# Mutations in a 74-residue minibinder against CutA

The target was the divalent-cation tolerance protein CutA from Thermococcus sp.

Target sequence: MEMILVYTTFPDMETARRIVGELVKKRIIACANLREHDALYIENGDVVEREEIGALIKTEVGKWKELKEEIRRMHPYKTPLLMRIDVDRVNHEYIEWMEKVLG

Starting binder sequence: MRAEFEDMEDSSFENMEIALDLLAEVIDQLLASPDKAGDEKYTVKISKTKDFIILRVFDENGKQVMRRRARLAN

A model of the two together, with the target as the first chain:
Amino acid sequence: MEMILVYTTFPDMETARRIVGELVKKRIIACANLREHDALYIENGDVVEREEIGALIKTEVGKWKELKEEIRRMHPYKTPLLMRIDVDRVNHEYIEWMEKVLG
Amino acid sequence: MRAEFEDMEDSSFENMEIALDLLAEVIDQLLASPDKAGDEKYTVKISKTKDFIILRVFDENGKQVMRRRARLAN
């Protein structure tokens, strides 16, 4: 198994829990860490600050294509961030857990 | 981006979760920077000291551009 991390954001916790929950139920991802954070961006020429939910998704490389497809289907943003992070080595205990969950 | 875990093979599940939480925080900070060059080949190295998880970010030239830490669960 080759573990990858995938980072995305959601507009609120309710949306994050719903989408992440569905991905877990489908065994597309092992889990995701959800964190509130402030996002700053330009909207109509002004800097806007908004609270968002960051999701650090844990899965394996074989799920990447399906994860992209499901995020495109379910995500409320037109162009959501979906950043893949390749990882080197992770402790064996964590990988064994992931294999059971994704299996 | 790459994440490399150094000397973490014997880490507990809890300490690995602490490391991943710290990584998520660092990703938020990197993405918030207006200085995002088109070159996104950061390498993140995560390691453990006596009391801390240490996270260091290197650009493609090997220059350290960020460092963060979180306390270990004892």

All structures, and all judgments of whether a mutation raised, lowered or preserved binding, were computed rather than measured.

## Glu4Arg and Glu17Tyr

Against the target, Glu4Arg with Glu17Tyr made for a worse predicted binder than the starting design, which remained the current lead. Glu4, in the binder's first strand, had lain against the like-charged target Asp88. Glu17, in its first helix, had formed a salt bridge with target Lys58 and a hydrogen bond with Tyr94. The variant could not be placed reliably, but losing that salt bridge may have outweighed any relief of repulsion.

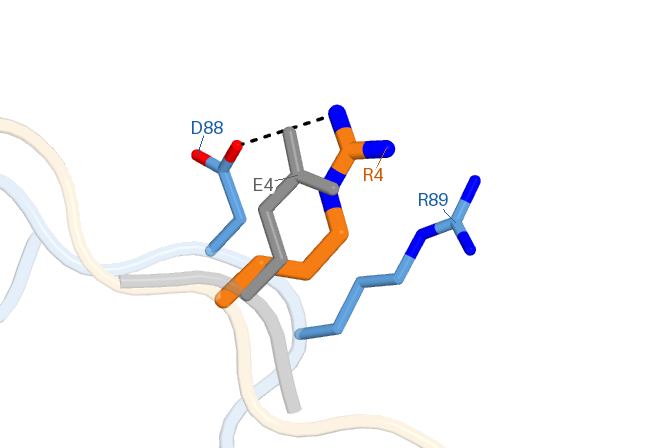
Glu4Arg is shown near target Asp88 and Arg89, with the old side chain gray, the new one orange and target residues blue. Each close-up shows one of several predicted models, with close polar atoms joined by dashes; the text counts only contacts that most of the models share.

## Ala3Asp and Phe5Leu

When Ala3Asp and Phe5Leu were introduced, predicted binding declined. In the current lead, binder Ala3 made backbone hydrogen bonds with target Asp86 and Asp88, while Phe5 rested on Val87. The variant's position was uncertain. An added negative charge near those aspartates, or a smaller hydrophobic group at position 5, could have been responsible.

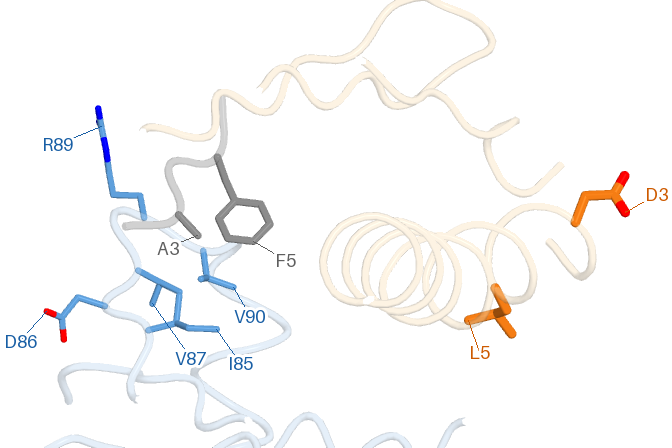
The Ala3Asp and Phe5Leu variant is laid onto the earlier design's pose, beside target Ile85, Asp86, Val87, Arg89 and Val90.

## Ala3Trp

The Ala3Trp variant was predicted to bind less tightly than the current lead, and no dependable binding arrangement emerged. Alanine had held target Asp86 and Asp88 through its backbone. Such strand pairing requires close approach, which the bulky indole may have obstructed.

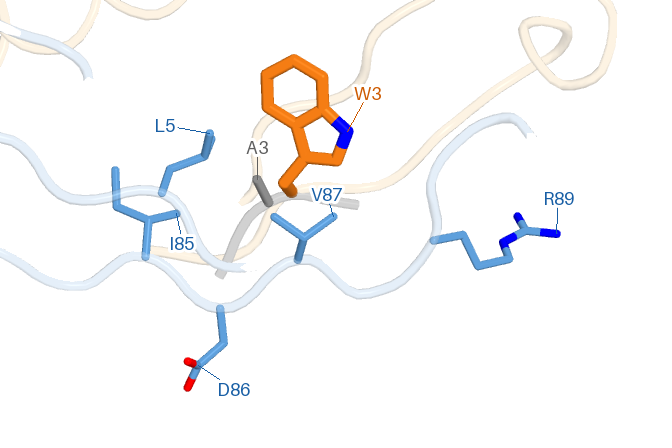
Ala3Trp is shown with target Leu5, Ile85, Asp86, Val87 and Arg89.

## Phe5Tyr and Phe13Arg

As a variant of the current lead, Phe5Tyr with Phe13Arg was a weaker predicted binder. Binder Phe5 had contacted target Val87, and Phe13, in the first helix, had nestled against target Tyr94 and Trp97. Both mutations brought polar groups to hydrophobic contacts, a plausible cost, although the modelled complex was too uncertain to show their effects.

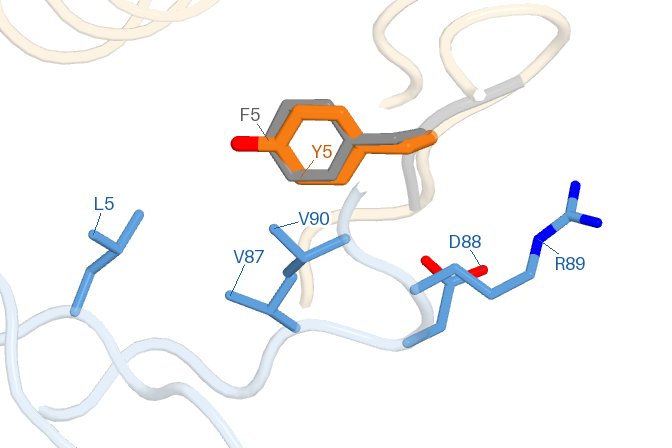
Phe5Tyr is shown with target Leu5, Val87, Asp88, Arg89 and Val90.

## Arg2Ser and Leu31Val

Together, Arg2Ser and Leu31Val produced no net change in predicted binding and were not kept. Strand position 2 only grazed the target with either side chain. In the helix, Val31 preserved leucine's contact with target Tyr7 and added Leu81, while binder Asp28 also settled against Tyr7. A smaller hydrophobic residue apparently sufficed here.

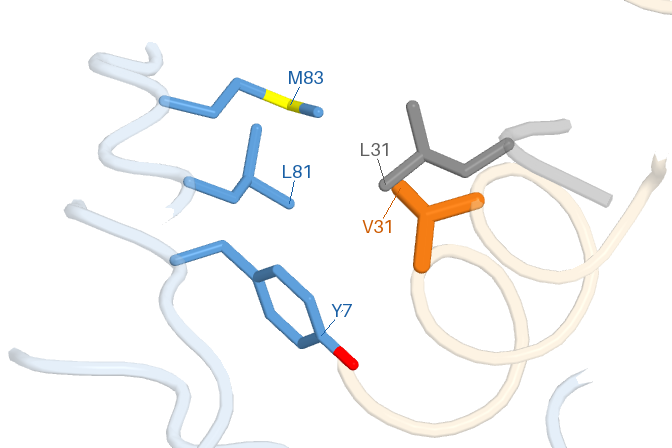
Leu31Val is shown with target Tyr7, Leu81 and Met83.

## Glu4Val and Asp28Glu

Glu4Val and Asp28Glu jointly favored binding in the prediction, and this design became the current lead. Val4 still lay against target Asp88, but without the opposing like charge, and neighboring binder Phe5 gained a backbone hydrogen bond to that aspartate.

In the helix, Asp28 had hydrogen-bonded to target Tyr7 and touched His37. Glutamate, one methylene longer, stayed against His37 and reached target Arg35 to form a salt bridge. Both changes made electrostatic sense, but their contributions could not be separated.

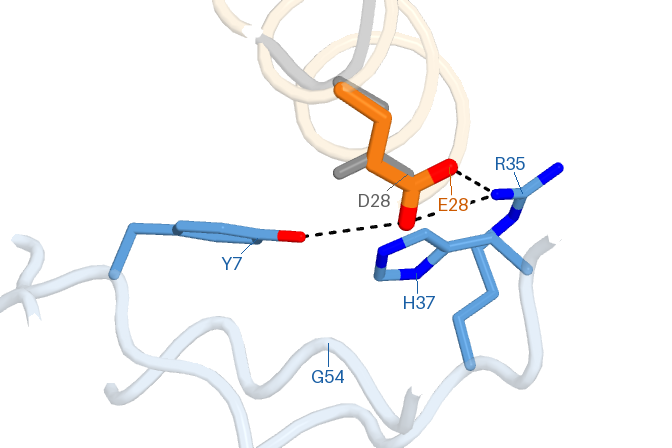
Asp28Glu is shown with target Tyr7, Arg35, His37 and Gly54.

## Met16Phe and Ala32Leu

Met16Phe with Ala32Leu made for an essentially unchanged predicted binder, so the current lead stood. Both residues lay in the first helix. Phe16 added target Val90 to methionine's contacts with Asn91 and Tyr94, and Leu32 met target Ala39 where alanine had only brushed Leu40. Binder Arg2 also formed a salt bridge with target Asp88. These extra contacts brought no evident benefit.

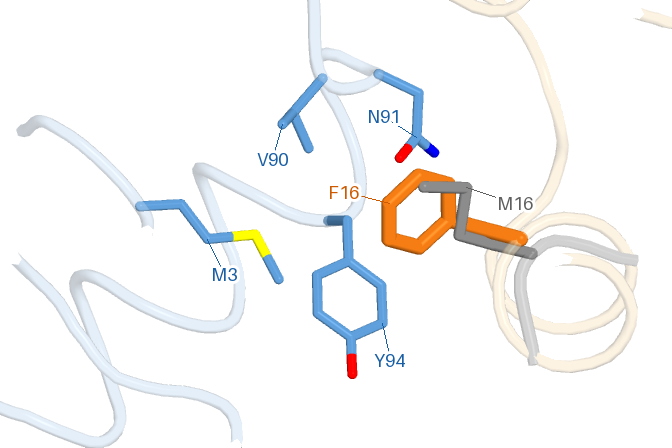
Met16Phe is shown with target Met3, Val90, Asn91 and Tyr94.

## Glu9Lys and Glu17Gln

With Glu9Lys and Glu17Gln in the current lead, predicted binding fell. Loop position 9 made only glancing contact before and after. Gln17 hydrogen-bonded to target Lys58, but lacked glutamate's salt bridge and its bond to Tyr94. Binder Arg2 again paired with target Asp88, without rescuing the design. As with Glu17Tyr, the result suggested that the negative charge mattered, though neither design changed position 17 alone.

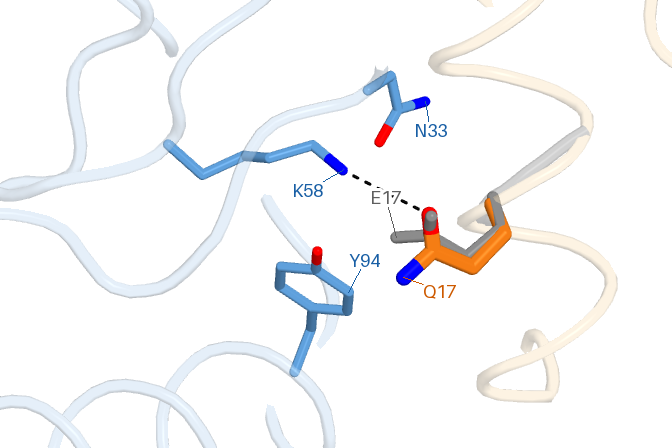
Glu17Gln is shown with target Asn33, Lys58 and Tyr94.

## Ala24His

The Ala24His variant was predicted to bind far more tightly and replaced the current lead. Alanine, on the binder's helix, had reached only target Leu56. Histidine kept that contact and extended to Tyr7, Arg35 and Ala55. The gain belonged to this mutation alone, probably because the flat, polar ring filled vacant space over the target's strands, among both hydrophobic and polar groups.

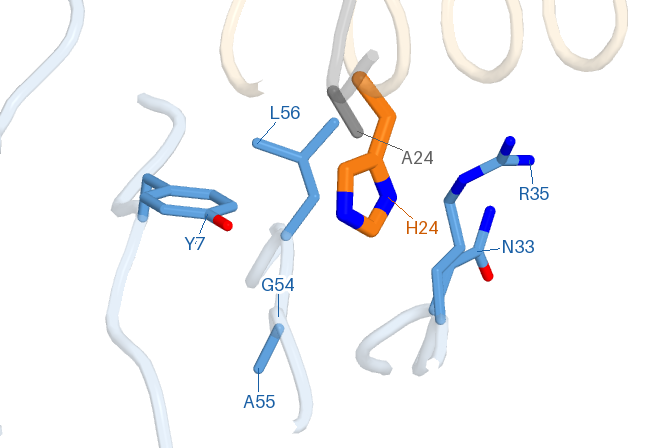
Ala24His is shown with target Tyr7, Asn33, Arg35, Gly54, Ala55 and Leu56.

## Phe5Tyr and Glu28Val

Phe5Tyr with Glu28Val was a much weaker predicted binder than the current lead. Tyr5 kept target Val87 and touched Arg89, but lost Val90 and the backbone bond to Asp88. Glu28 had by now hydrogen-bonded to target Tyr7 and His37 as well as pairing with Arg35, whereas valine merely leaned on His37.

Elsewhere, binder Asp21 traded its bond to target Asn33 for a backbone bond to Arg35, and binder Arg2 paired with Asp88. Both mutated sites had lost polar interactions, so either could have driven the decline.

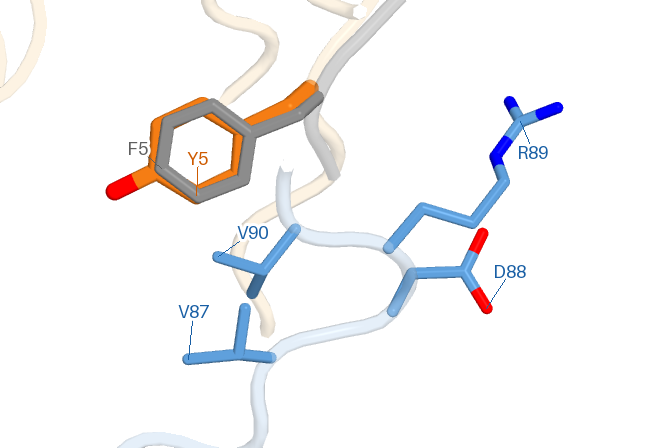
Phe5Tyr is shown with target Val87, Asp88, Arg89 and Val90.

## Asp7Glu and Glu25Gln

Introduced into the current lead, Asp7Glu and Glu25Gln left predicted binding about the same and were set aside. Loop position 7 had no persistent target contact in either form. In the helix, Gln25 lay against target Arg35 as glutamate had, suggesting that this contact did not need a charge. Binder Asp21 lost its hydrogen bond to target Asn33 with no apparent penalty.

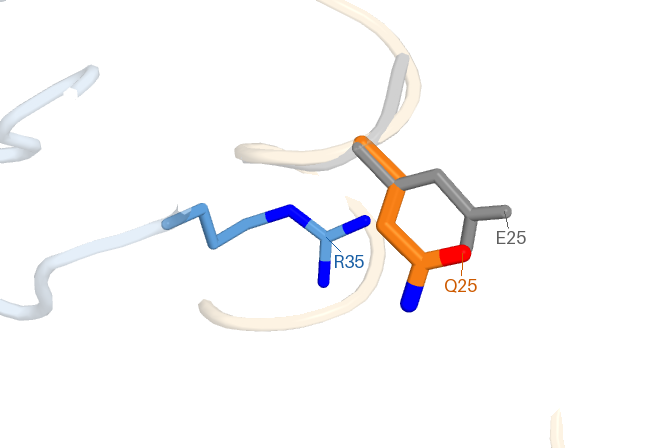
Glu25Gln is shown with target Arg35.

## Arg2Lys

Arg2Lys had a neutral influence on predicted binding and was not adopted. Lysine preserved the positive charge and, like arginine, only skimmed target Asp86, consistent with a peripheral role for this binder side chain.

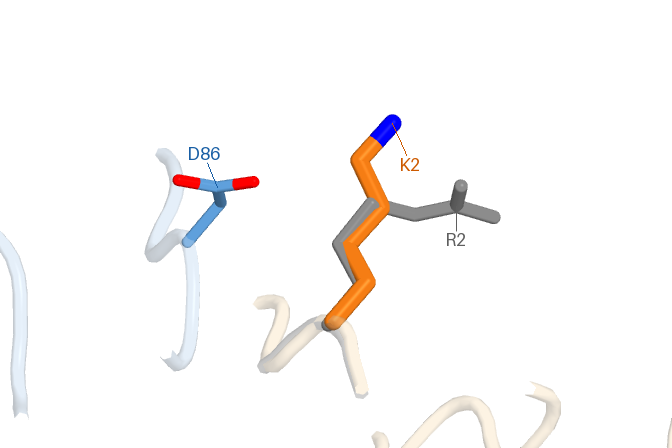
Arg2Lys is shown with target Asp86.

## Met16Leu and His24Ala

Met16Leu with His24Ala made for a far worse predicted binder than the current lead. Leu16 kept target Tyr94 but lost Asn91. Ala24 gave up histidine's broad contact and scarcely reached target Arg35. Binder Phe5 lost its backbone bond to target Asp88, Leu20 left Tyr94, and Glu28 no longer rested on Tyr7, although Glu17 gained a bond to target Asn33. Given the earlier effect of Ala24His alone, its reversal probably explained much of the loss.

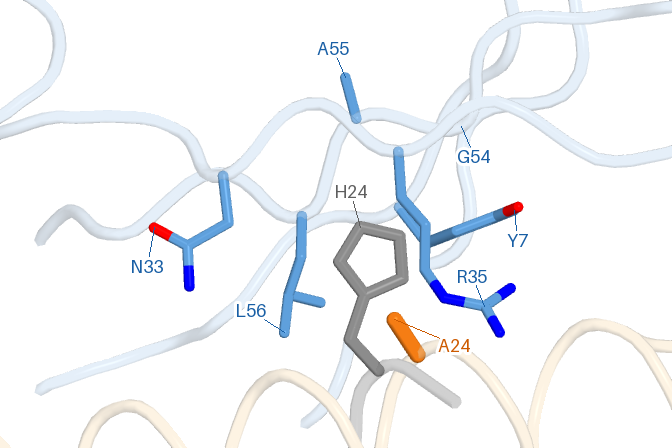
His24Ala is shown with target Tyr7, Asn33, Arg35, Gly54, Ala55 and Leu56.

## Leu20Trp and Glu28Thr

When Leu20Trp and Glu28Thr entered the current lead, predicted binding declined. In the helix, Trp20 retained leucine's contacts with target Leu5, Lys58 and Tyr94, and added Met3 and a hydrogen bond to Tyr94. The short, neutral Thr28, however, kept only its packing against target His37.

Binder Glu17 shifted from target Tyr94 to Asn33, Asp21 moved from Asn33 to a backbone bond with Arg35, and His24 reached Gly54. Losing Glu28's polar network was a likely cost, as with valine, but tryptophan may also have displaced its neighbors.

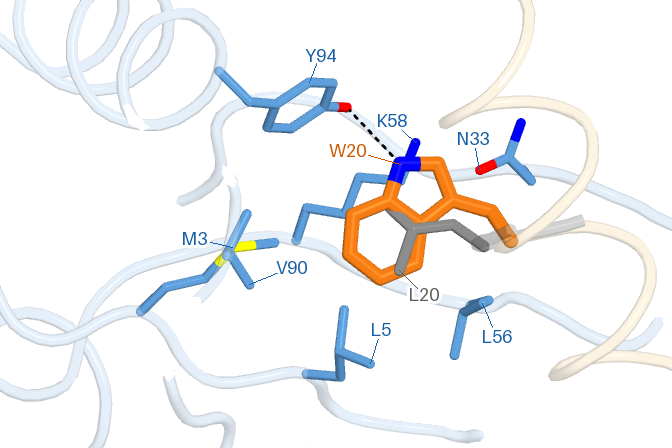
Leu20Trp is shown with target Met3, Leu5, Asn33, Leu56, Lys58, Val90 and Tyr94.

## Phe13Pro and His24Ala

The variant carrying Phe13Pro and His24Ala was predicted to bind far less tightly than the current lead. Pro13 made no lasting contact where phenylalanine had met target Tyr94 and Trp97, and Ala24 only grazed target Tyr7, Arg35 and Leu56. Binder Glu17 and Leu20 stopped packing against Tyr94, and Glu17 replaced Asp21 as the partner of target Asn33. New contacts from binder Leu20 to target Leu56 and from binder Leu31 to target Met83 evidently could not compensate for removing both rings.

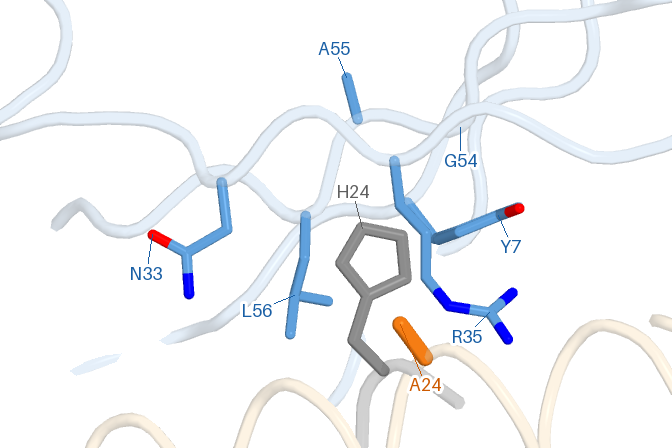
His24Ala is shown among target Tyr7, Asn33, Arg35, Gly54, Ala55 and Leu56.

## Phe13Leu

Phe13Leu was predicted to be an equally effective binder, and the current lead was retained. Leucine held on to target Tyr94 and exchanged Trp97 for Glu93. An aromatic ring therefore seemed dispensable here, provided that a sizeable hydrophobic side chain still covered the target's helix.

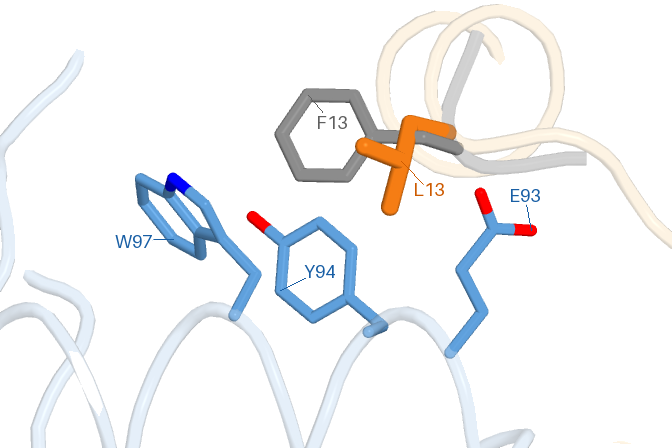
Phe13Leu is shown with target Glu93, Tyr94 and Trp97.

## Ser11Ala and Asn15Asp

Ser11Ala with Asn15Asp produced a gain in predicted binding and became the current lead. Loop residue Ala11 kept serine's backbone hydrogen bond to target Asn91, which needed no hydroxyl. Helix position 15 made no regular target contact before or after, while binder His24 newly touched target Asn33. The contacts did not clearly explain the gain.

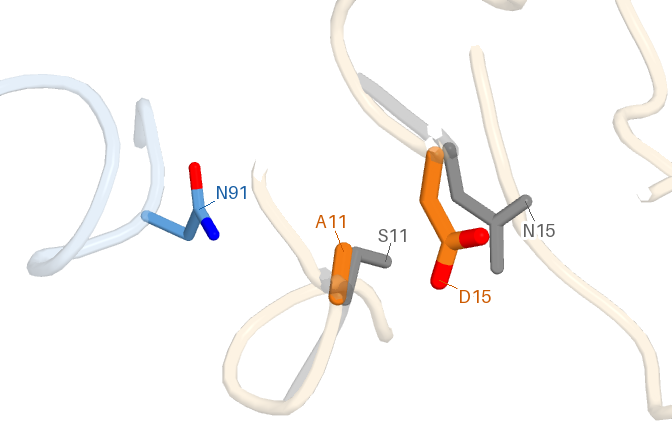
Ser11Ala and Asn15Asp are shown with target Asn91.

## The resulting binder and what CutA favors

This last design was the best overall, carrying Glu4Val, Ser11Ala, Asn15Asp, Ala24His and Asp28Glu. It was predicted to bind far better than the starting design, with a confidently modelled interface.

Final binder sequence: MRAVFEDMEDASFEDMEIALDLLHEVIEQLLASPDKAGDEKYTVKISKTKDFIILRVFDENGKQVMRRRARLAN

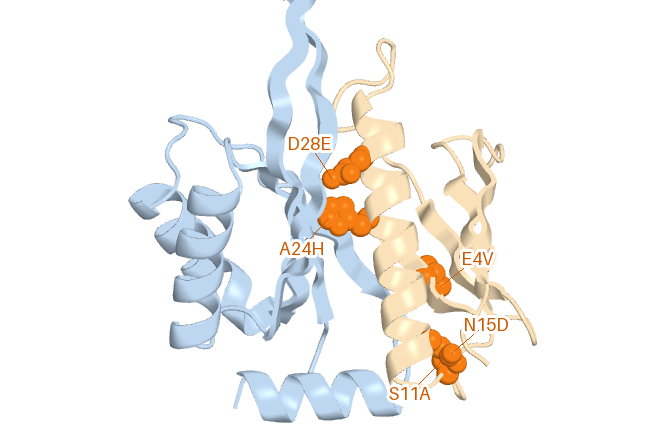
The final complex is shown with the target pale blue, the binder pale orange and the side chains that differ from the start as orange spheres.

The predictions favored a binder that paired a strand with target Asp86 and Asp88 and laid a helix across the adjoining surface. In that strand, they favored a small residue at position 3, an uncharged valine at 4 and phenylalanine at 5, against target Val87 and Val90.

On the binder's helix, the clearest preference was for histidine at 24, filling the space among target Tyr7, Asn33, Arg35, Ala55 and Leu56. The better designs also had glutamate at 17, facing target Lys58 and Tyr94, and at 28, facing target Tyr7, Arg35 and His37. Hydrophobic residues completed the interface: phenylalanine or leucine at 13, methionine or phenylalanine at 16 and leucine at 20 around target Tyr94, with Ile27 and leucine or valine at 31 beside target Tyr7. Binder positions 2, 7, 25 and 32 appeared tolerant of the changes tried.

The predictions argued most directly against tryptophan at 3 and alanine at 24. On the less certain evidence of paired mutations, they also disfavored aspartate at 3, leucine or tyrosine at 5, arginine or proline at 13, and removing the charge at 17 or 28.